Researcher: The target is a DUF6508 domain-containing protein from Methanomicrobiaceae, and the site is a largely helical surface with adjoining loops.

Target sequence: MTQMNSSSPLPLKQRLHVIAAFLPLFEHPGFTFGDWDEPEYVEPGVTTMPDFQFSGVAYAFIKTAYDHGWVCTDFNWPDWAHSPEAEGLRDDPEKMANATQEQLSRLLTVVIRQERFCEGALESAFESGLLTAICRRAVQLESVTDDGDV

Starting minibinder, 88 residues: SNFKFTPKQREFLKKALEDYSEEEYEELVEGLENGDIEALNELFDVFVEKRESISLEDAIDVLKTLFKHFGFEDVLDLLIEFLEEENN

Predicted complex (target, then binder):
Amino acid sequence: MTQMNSSSPLPLKQRLHVIAAFLPLFEHPGFTFGDWDEPEYVEPGVTTMPDFQFSGVAYAFIKTAYDHGWVCTDFNWPDWAHSPEAEGLRDDPEKMANATQEQLSRLLTVVIRQERFCEGALESAFESGLLTAICRRAVQLESVTDDGDV
Amino acid sequence: SNFKFTPKQREFLKKALEDYSEEEYEELVEGLENGDIEALNELFDVFVEKRESISLEDAIDVLKTLFKHFGFEDVLDLLIEFLEEENN
Repeated sequence: MTQMNSSSPLPLKQRLHVIAAFLPLFEHPGFTFGDWDEPEYVEPGVTTMPDFQFSGVAYAFIKTAYDHGWVCTDFNWPDWAHSPEAEGLRDDPEKMANATQEQLSRLLTVVIRQERFCEGALESAFESGLLTAICRRAVQLESVTDDGDV
Repeated sequence: SNFKFTPKQREFLKKALEDYSEEEYEELVEGLENGDIEALNELFDVFVEKRESISLEDAIDVLKTLFKHFGFEDVLDLLIEFLEEENN
């Protein structure tokens, strides 16, 4: 029976692949998601606020996440971000090692959406190793995912 | 390490980086040839910024060469798609 699938029908392996593909880049020494602008010294006791400037590669990663169904709109991401589940995925390597694609997608959603309210959230997730861990888990999941899975 | 751009690639890079001083240009190209990831990020930023004024075919050719050298072939297609979609 060939009914239209109303959910996003992107193959699971492809969705995992596009995140996994960033792992070698994120693990390369010296890679960063961008830079903070240097504060300007204007007068004694006065400096400008630093701004974070994403690199083109960081923008490409964010767009890739959006384009391949990694940014979810169907959960309360602020509440979930503070849940024991989310904390465990961030803090417990065993929980990350067993994370599902849905859990990785929620983690990524939190960081990407949080950036709109807290400048630097995505860079902090990179510097903490969270983004790299997400990519590393995506590599593992991809290796055991069949081409036809959705 | 032992990677060098072809003369055609260098000609393209000179045009794409025409706003750089000679010192800035030489430093960036040397960084790319030495496998410096910060140089790669910087070059990609230039391609994104100037994508409507440079040869996209030549930019993609340079990226393919660099990403094979760095071993980033899997992510390359995603970066090319990003450049091409921003042109549409």

Modeller: All structures and binding effects here are computed, not measured. Each round is compared with the parent, the best design so far, and only improvements carry forward. Changed residues belong to the binder, and the residues they contact belong to the target.

Researcher: What is the expected outcome of Glu38→Lys with Leu78→Pro?

Modeller: Probably unchanged binding, so the parent stays. Either residue at 38 only grazes Gly30. In helix 5, Leu78 rests against Val18, Phe22 and Thr64, while proline keeps only Phe22. Proline also tends to disrupt helices, so the contacts don't explain this tolerance.

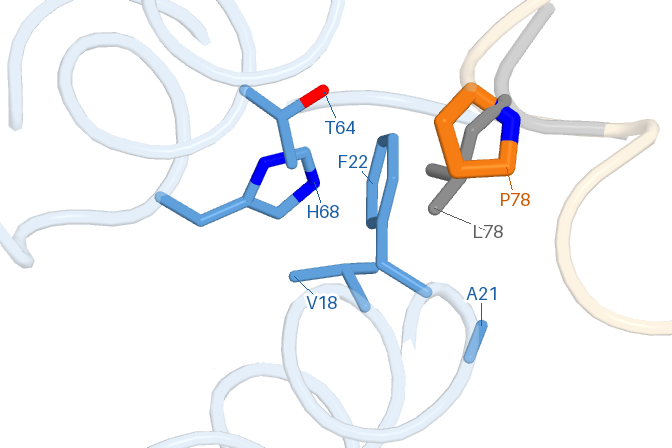
Leu78→Pro, with the old side chain gray, the new one orange, and target Val18, Phe22 and Thr64 blue. Dashes in these pictures mark polar contacts in a single prediction; some don't hold up in repeat predictions, and the text doesn't count them.

Researcher: Is Phe44→Tyr with Phe72→Arg good or bad news?

Modeller: Bad: predicted binding suffers greatly, and no reliable pose emerges. Phe44 normally covers Gly56 and Val57, and Phe72 lies against Pro24, Leu25 and His28. Added polarity may suit these patches poorly, though neither change is isolated.

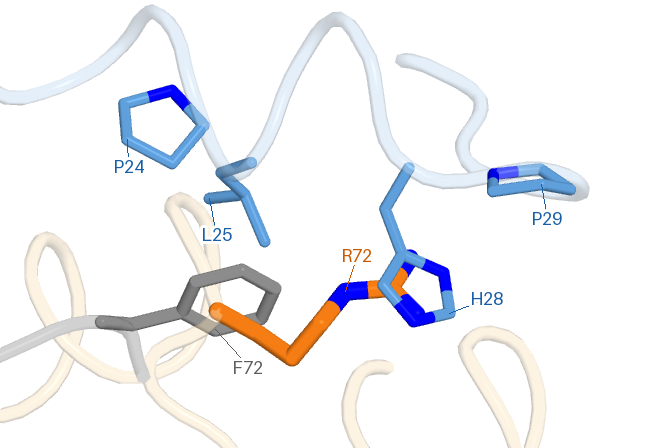
Phe72→Arg laid onto the parent's pose, near target Pro24, Leu25 and His28.

Researcher: Is Phe70→Leu with Val75→Ala a gain or a loss?

Modeller: A predicted loss. Position 70 gives up its faint touch on His28. Val75 sits against Ala21 and Phe22, whereas alanine only skims Ala21 and Leu25.

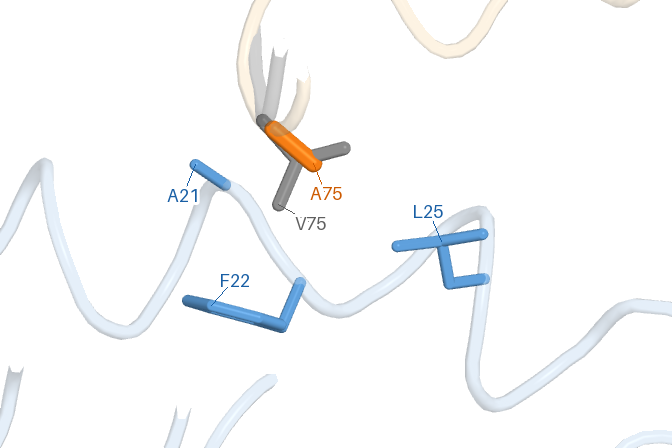
Val75→Ala beside target Ala21, Phe22 and Leu25.

Researcher: Predict how Leu79→Met with Glu85→Asp affects complex formation.

Modeller: It is predicted to be favoured, making this the parent. Leu79 hardly reaches Ala60, but the longer, flexible methionine settles against Phe22, Val57 and Ala60. In the binder's end loop, Asp85 keeps the salt bridge to Lys63 without glutamate's closeness to negatively charged Asp67. Either change could help. Elsewhere, binder Phe70 gains packing against His28, while binder Asn41 eases off Phe31.

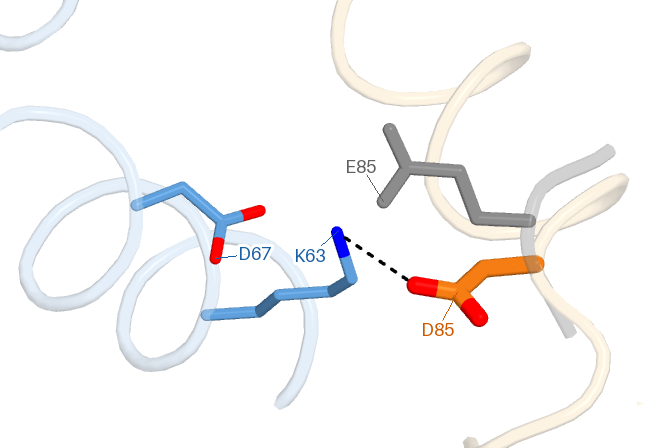
Glu85→Asp with target Lys63 and Asp67.

Researcher: What should Phe70→Met with Val75→Ala do?

Modeller: Probably improve binding, so both carry forward. Met70 only brushes His28, and Ala75 keeps Ala21 but loses Phe22, so the contacts don't explain the gain. The same alanine appeared in a losing pair earlier, suggesting that its companion or the parent matters.

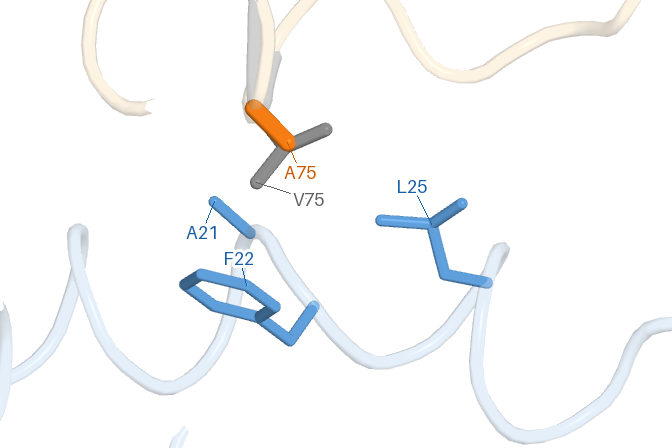
Val75→Ala facing target Ala21, Phe22 and Leu25.

Researcher: Is Met79→Gln good or bad news?

Modeller: Bad: modelled binding falls sharply, with no dependable pose. Glutamine is about methionine's size but polar, so the hollow formed by target Phe22, Val57 and Ala60 probably needs a hydrophobic occupant.

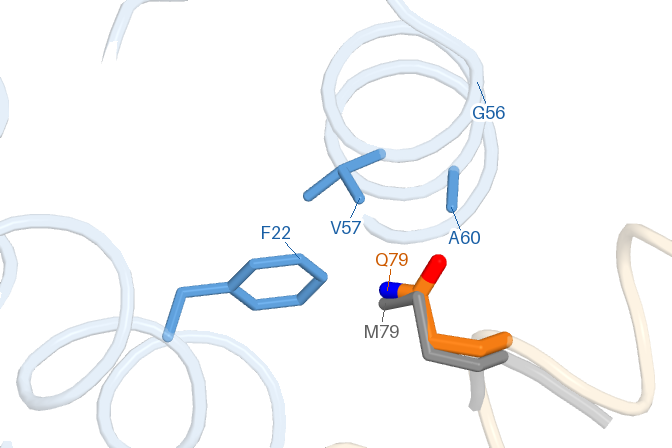
Met79→Gln among target Phe22, Val57 and Ala60.

Researcher: Would you call Leu78→Lys with Phe82→Trp a gain or a loss?

Modeller: A large predicted loss, with the binder's placement uncertain. Lysine would bring charge to nonpolar Val18 and Phe22, and tryptophan may be too bulky where Phe82 meets Tyr59, Ala60 and Lys63. Either could be responsible.

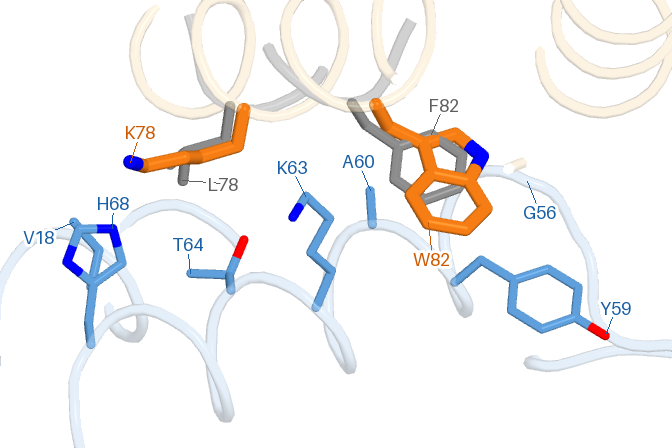
Leu78→Lys and Phe82→Trp near target Val18, Tyr59, Ala60 and Lys63.

Researcher: How does complex formation respond to Gly71→Ser with Asp85→Asn?

Modeller: It is predicted to be strongly disfavoured, and the pose shifts. Loop position 71 grazes Pro24 either way. Neutral Asn85 loses the salt bridge to Lys63, a plausible cause, although replacing a loop glycine could also strain the backbone.

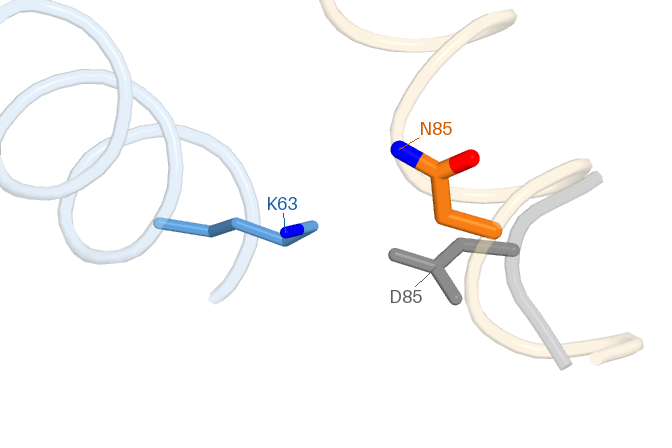
Asp85→Asn beside target Lys63.

Researcher: What is expected from Met70→Phe with Phe72→Arg?

Modeller: Probably much weaker binding. Phe70 makes no lasting contact, and Arg72 merely brushes Pro24, abandoning Leu25 and His28. Binder Ala75 gains Phe22, but binder Met79 loses Phe22 and Ala60, and binder Asp85 nears Asp67. Losing the ring at 72 may unsettle the whole helix.

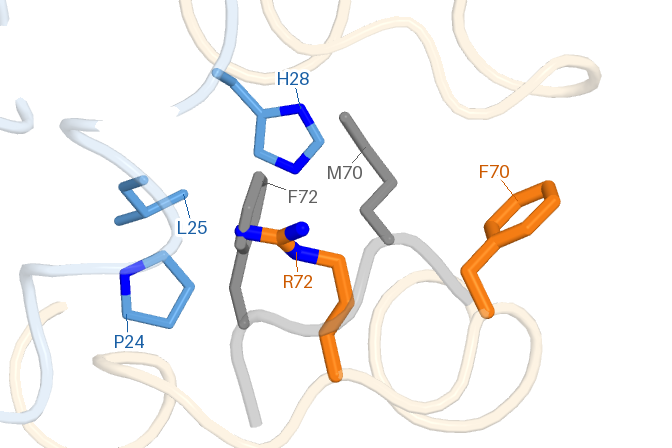
Phe72→Arg and Met70→Phe near target Pro24, Leu25 and His28.

Researcher: What's the news on Asp45→Thr?

Modeller: Predicted binding suffers. Both side chains hydrogen-bond from helix 3 to the backbone of Gly56, and binder Asn41 even gains packing against Val57. The contacts leave the preference for aspartate unexplained.

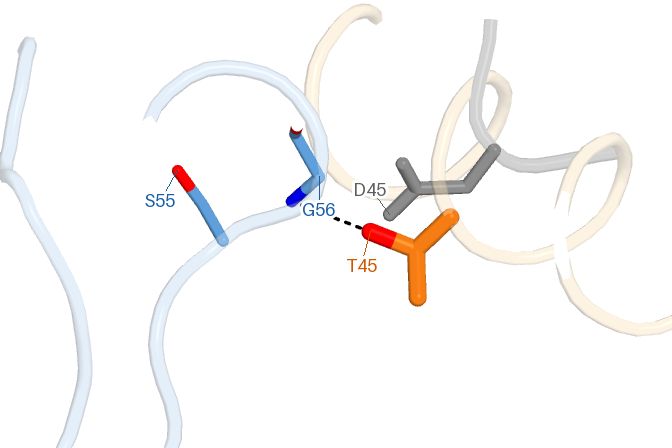
Asp45→Thr beside target Ser55 and Gly56.

Researcher: Is Phe82→Ile a gain or a loss?

Modeller: A large loss in the predictions. Isoleucine keeps Ala60 and Lys63 but misses Tyr59. Binder Phe44 also loses Val57, and binder Met79 loses Phe22. Hydrophobicity alone seems insufficient here; the ring's reach and flat face probably matter.

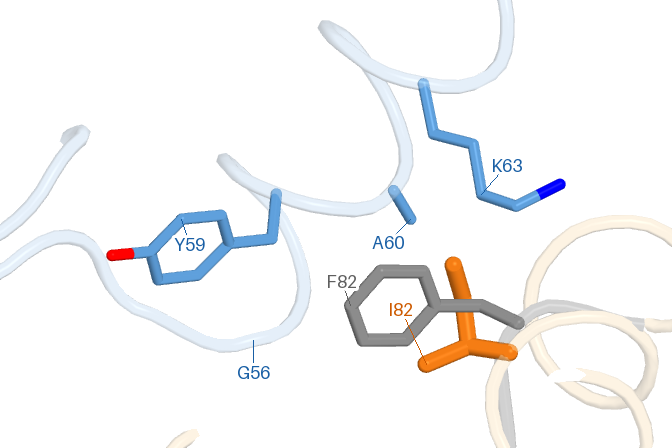
Phe82→Ile with target Tyr59, Ala60 and Lys63.

Researcher: Predict the effect of Phe44→Thr with Asp85→Glu.

Modeller: Complex formation is expected to be heavily disfavoured. The small threonine keeps Gly56 but loses Val57. Glu85 retains the Lys63 salt bridge but approaches Asp67 again, which may repel it. Binder Met79 also trades its entire hollow for Gly56. The two changes' effects can't be separated.

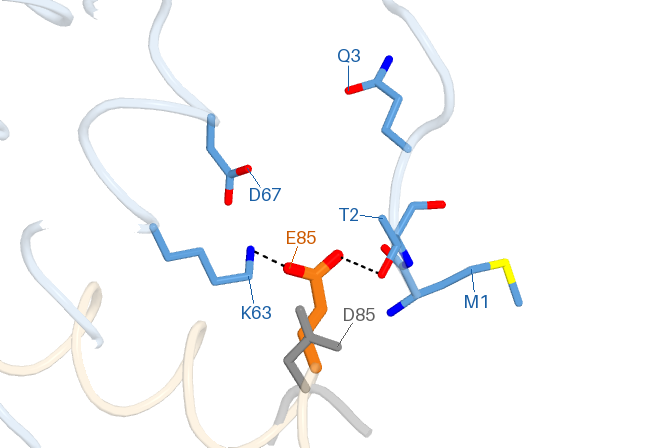
Asp85→Glu near target Lys63 and Asp67.

Researcher: What is the likely outcome of Ile37→Gln?

Modeller: Diminished binding is expected. From helix 3, isoleucine lies against the target loop at His28, Gly30 and Phe31. Glutamine loses His28, suggesting that a branched, nonpolar side chain fits this loop better.

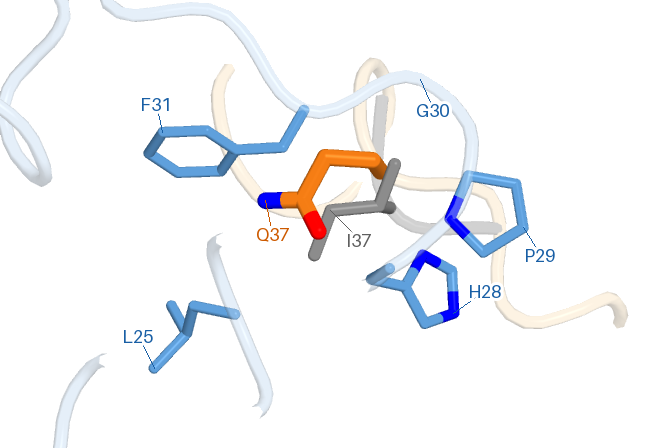
Ile37→Gln beside target His28, Gly30 and Phe31.

Researcher: Good or bad news for Phe72→Tyr with Asp74→Met?

Modeller: Bad: computed binding drops steeply. Tyr72 keeps Pro24 and Leu25 but loses His28, while Met74 keeps Ala21 but loses His17. Binder Ala75 also leaves Ala21, though binder Asn41 regains Phe31. The added hydroxyl or the missing carboxylate could be at fault.

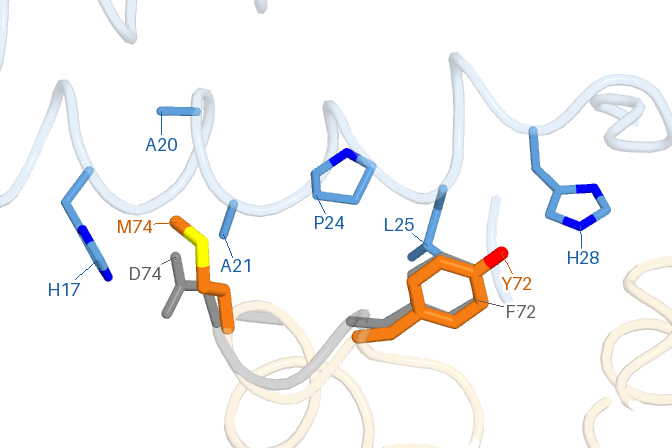
Phe72→Tyr and Asp74→Met near target His17, Ala21, Pro24 and His28.

Researcher: Does Phe72→Glu with Phe82→Leu gain or lose?

Modeller: It is predicted to lose badly, with no trustworthy pose. Both rings go, so the cause may be charge beside Pro24 and Leu25, shorter reach toward Tyr59, or both.

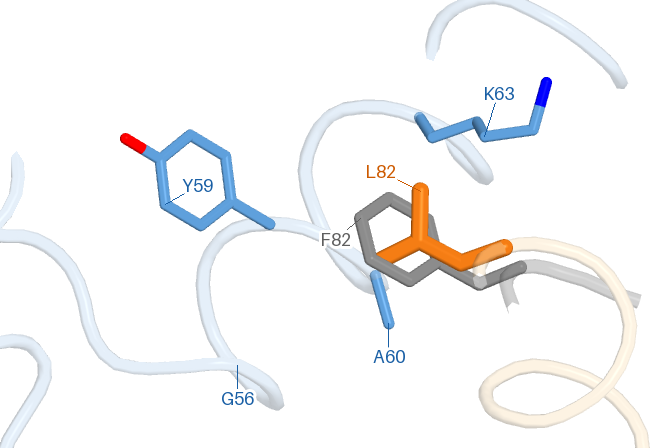
Phe82→Leu with target Tyr59, Ala60 and Lys63.

Researcher: What happens to complex formation with Asp45→Arg and Phe72→Trp?

Modeller: It is predicted to be greatly disfavoured, and the docking is uncertain. Arginine may disrupt the hydrogen bond to Gly56, and tryptophan, though aromatic, may overfill the space beside Leu25 and His28.

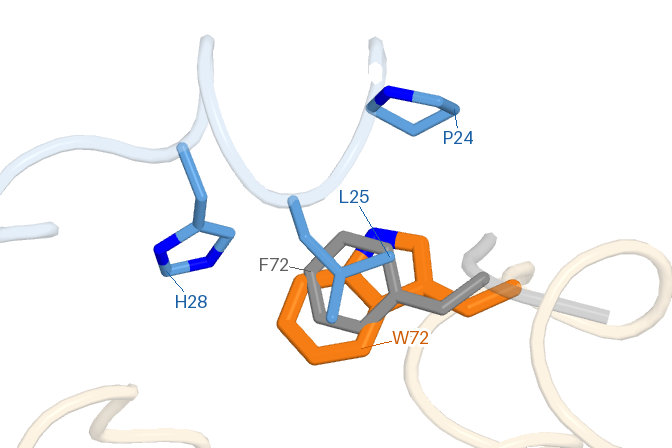
Phe72→Trp beside target Pro24, Leu25 and His28.

Researcher: What do you expect of Leu78→Asp with Phe82→Lys?

Modeller: Far weaker predicted binding, without a convincing pose. Two hydrophobic side chains become charged, and burying them against target Val18, Phe22 and Ala60 would probably be costly.

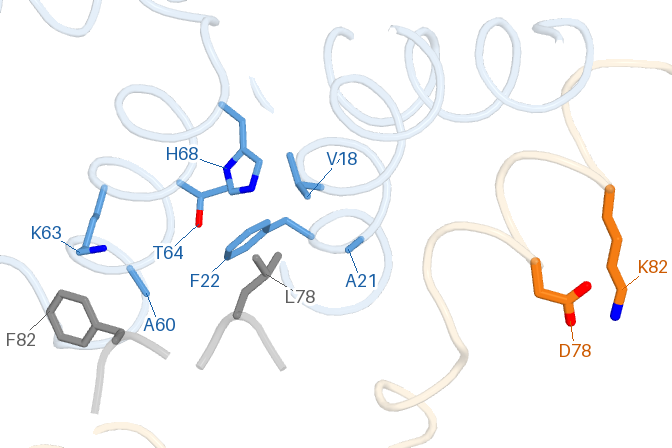
Phe82→Lys and Leu78→Asp laid onto the parent's pose, near target Val18, Phe22, Ala60 and Lys63.

Researcher: Is Asn41→Gln good or bad news?

Modeller: Good: predicted binding rises, and the change is kept. Asparagine only skims Phe31, Thr32 and Val57. Glutamine rests against Phe31 and hydrogen-bonds to Ser55 and the backbone of Thr32. Its extra methylene apparently brings the amide within reach.

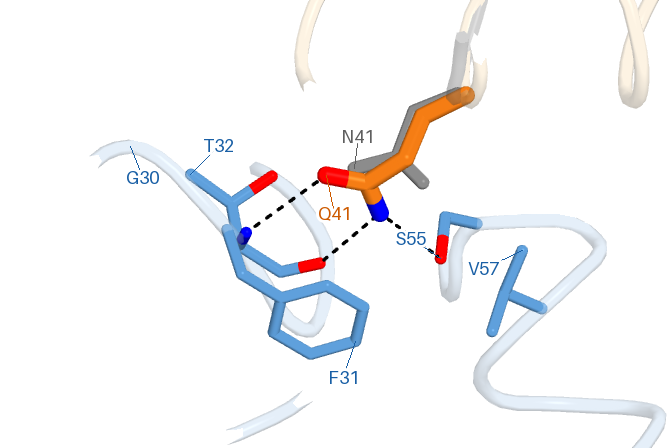
Asn41→Gln with target Phe31, Thr32 and Ser55.

Researcher: Which design is best overall?

Modeller: The one carrying Asn41→Gln, Phe70→Met, Val75→Ala, Leu79→Met and Glu85→Asp. It is predicted to bind far better than the start, with a confidently modelled interface.

Final sequence: SNFKFTPKQREFLKKALEDYSEEEYEELVEGLENGDIEALQELFDVFVEKRESISLEDAIDVLKTLFKHMGFEDALDLMIEFLEDENN

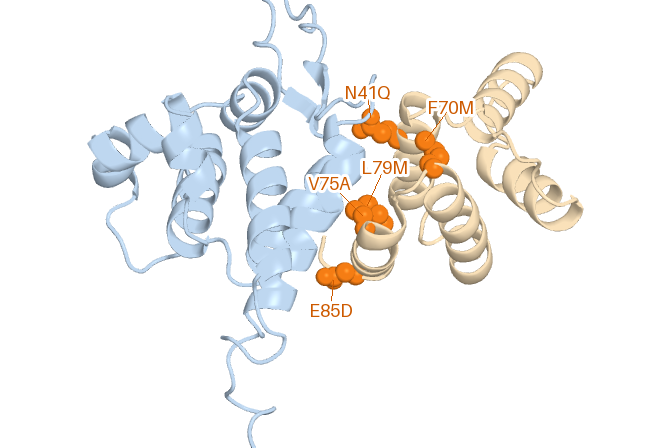
The final complex, with the target pale blue, the binder pale orange and side chains that differ from the start as orange spheres.

Researcher: What does this target want from a binder?

Modeller: The predictions favour a hydrophobic face on binder helix 5: Phe72 against Pro24, Leu25 and His28, Leu78 and Met79 around Phe22, and Phe82 reaching Tyr59. On binder helix 3, they favour nonpolar Ile37 and Phe44 alongside hydrogen bonds from Gln41 and Asp45. Binder position 85 seems to suit a short acid that pairs with target Lys63 while staying clear of target Asp67.

Single changes argue against polar replacements at binder positions 37 and 79, threonine at 45, and trading the ring at 82 for isoleucine. Paired changes warn, less directly, against replacing Phe44 or Phe72, putting charge at 78 or 82, and neutralising Asp85.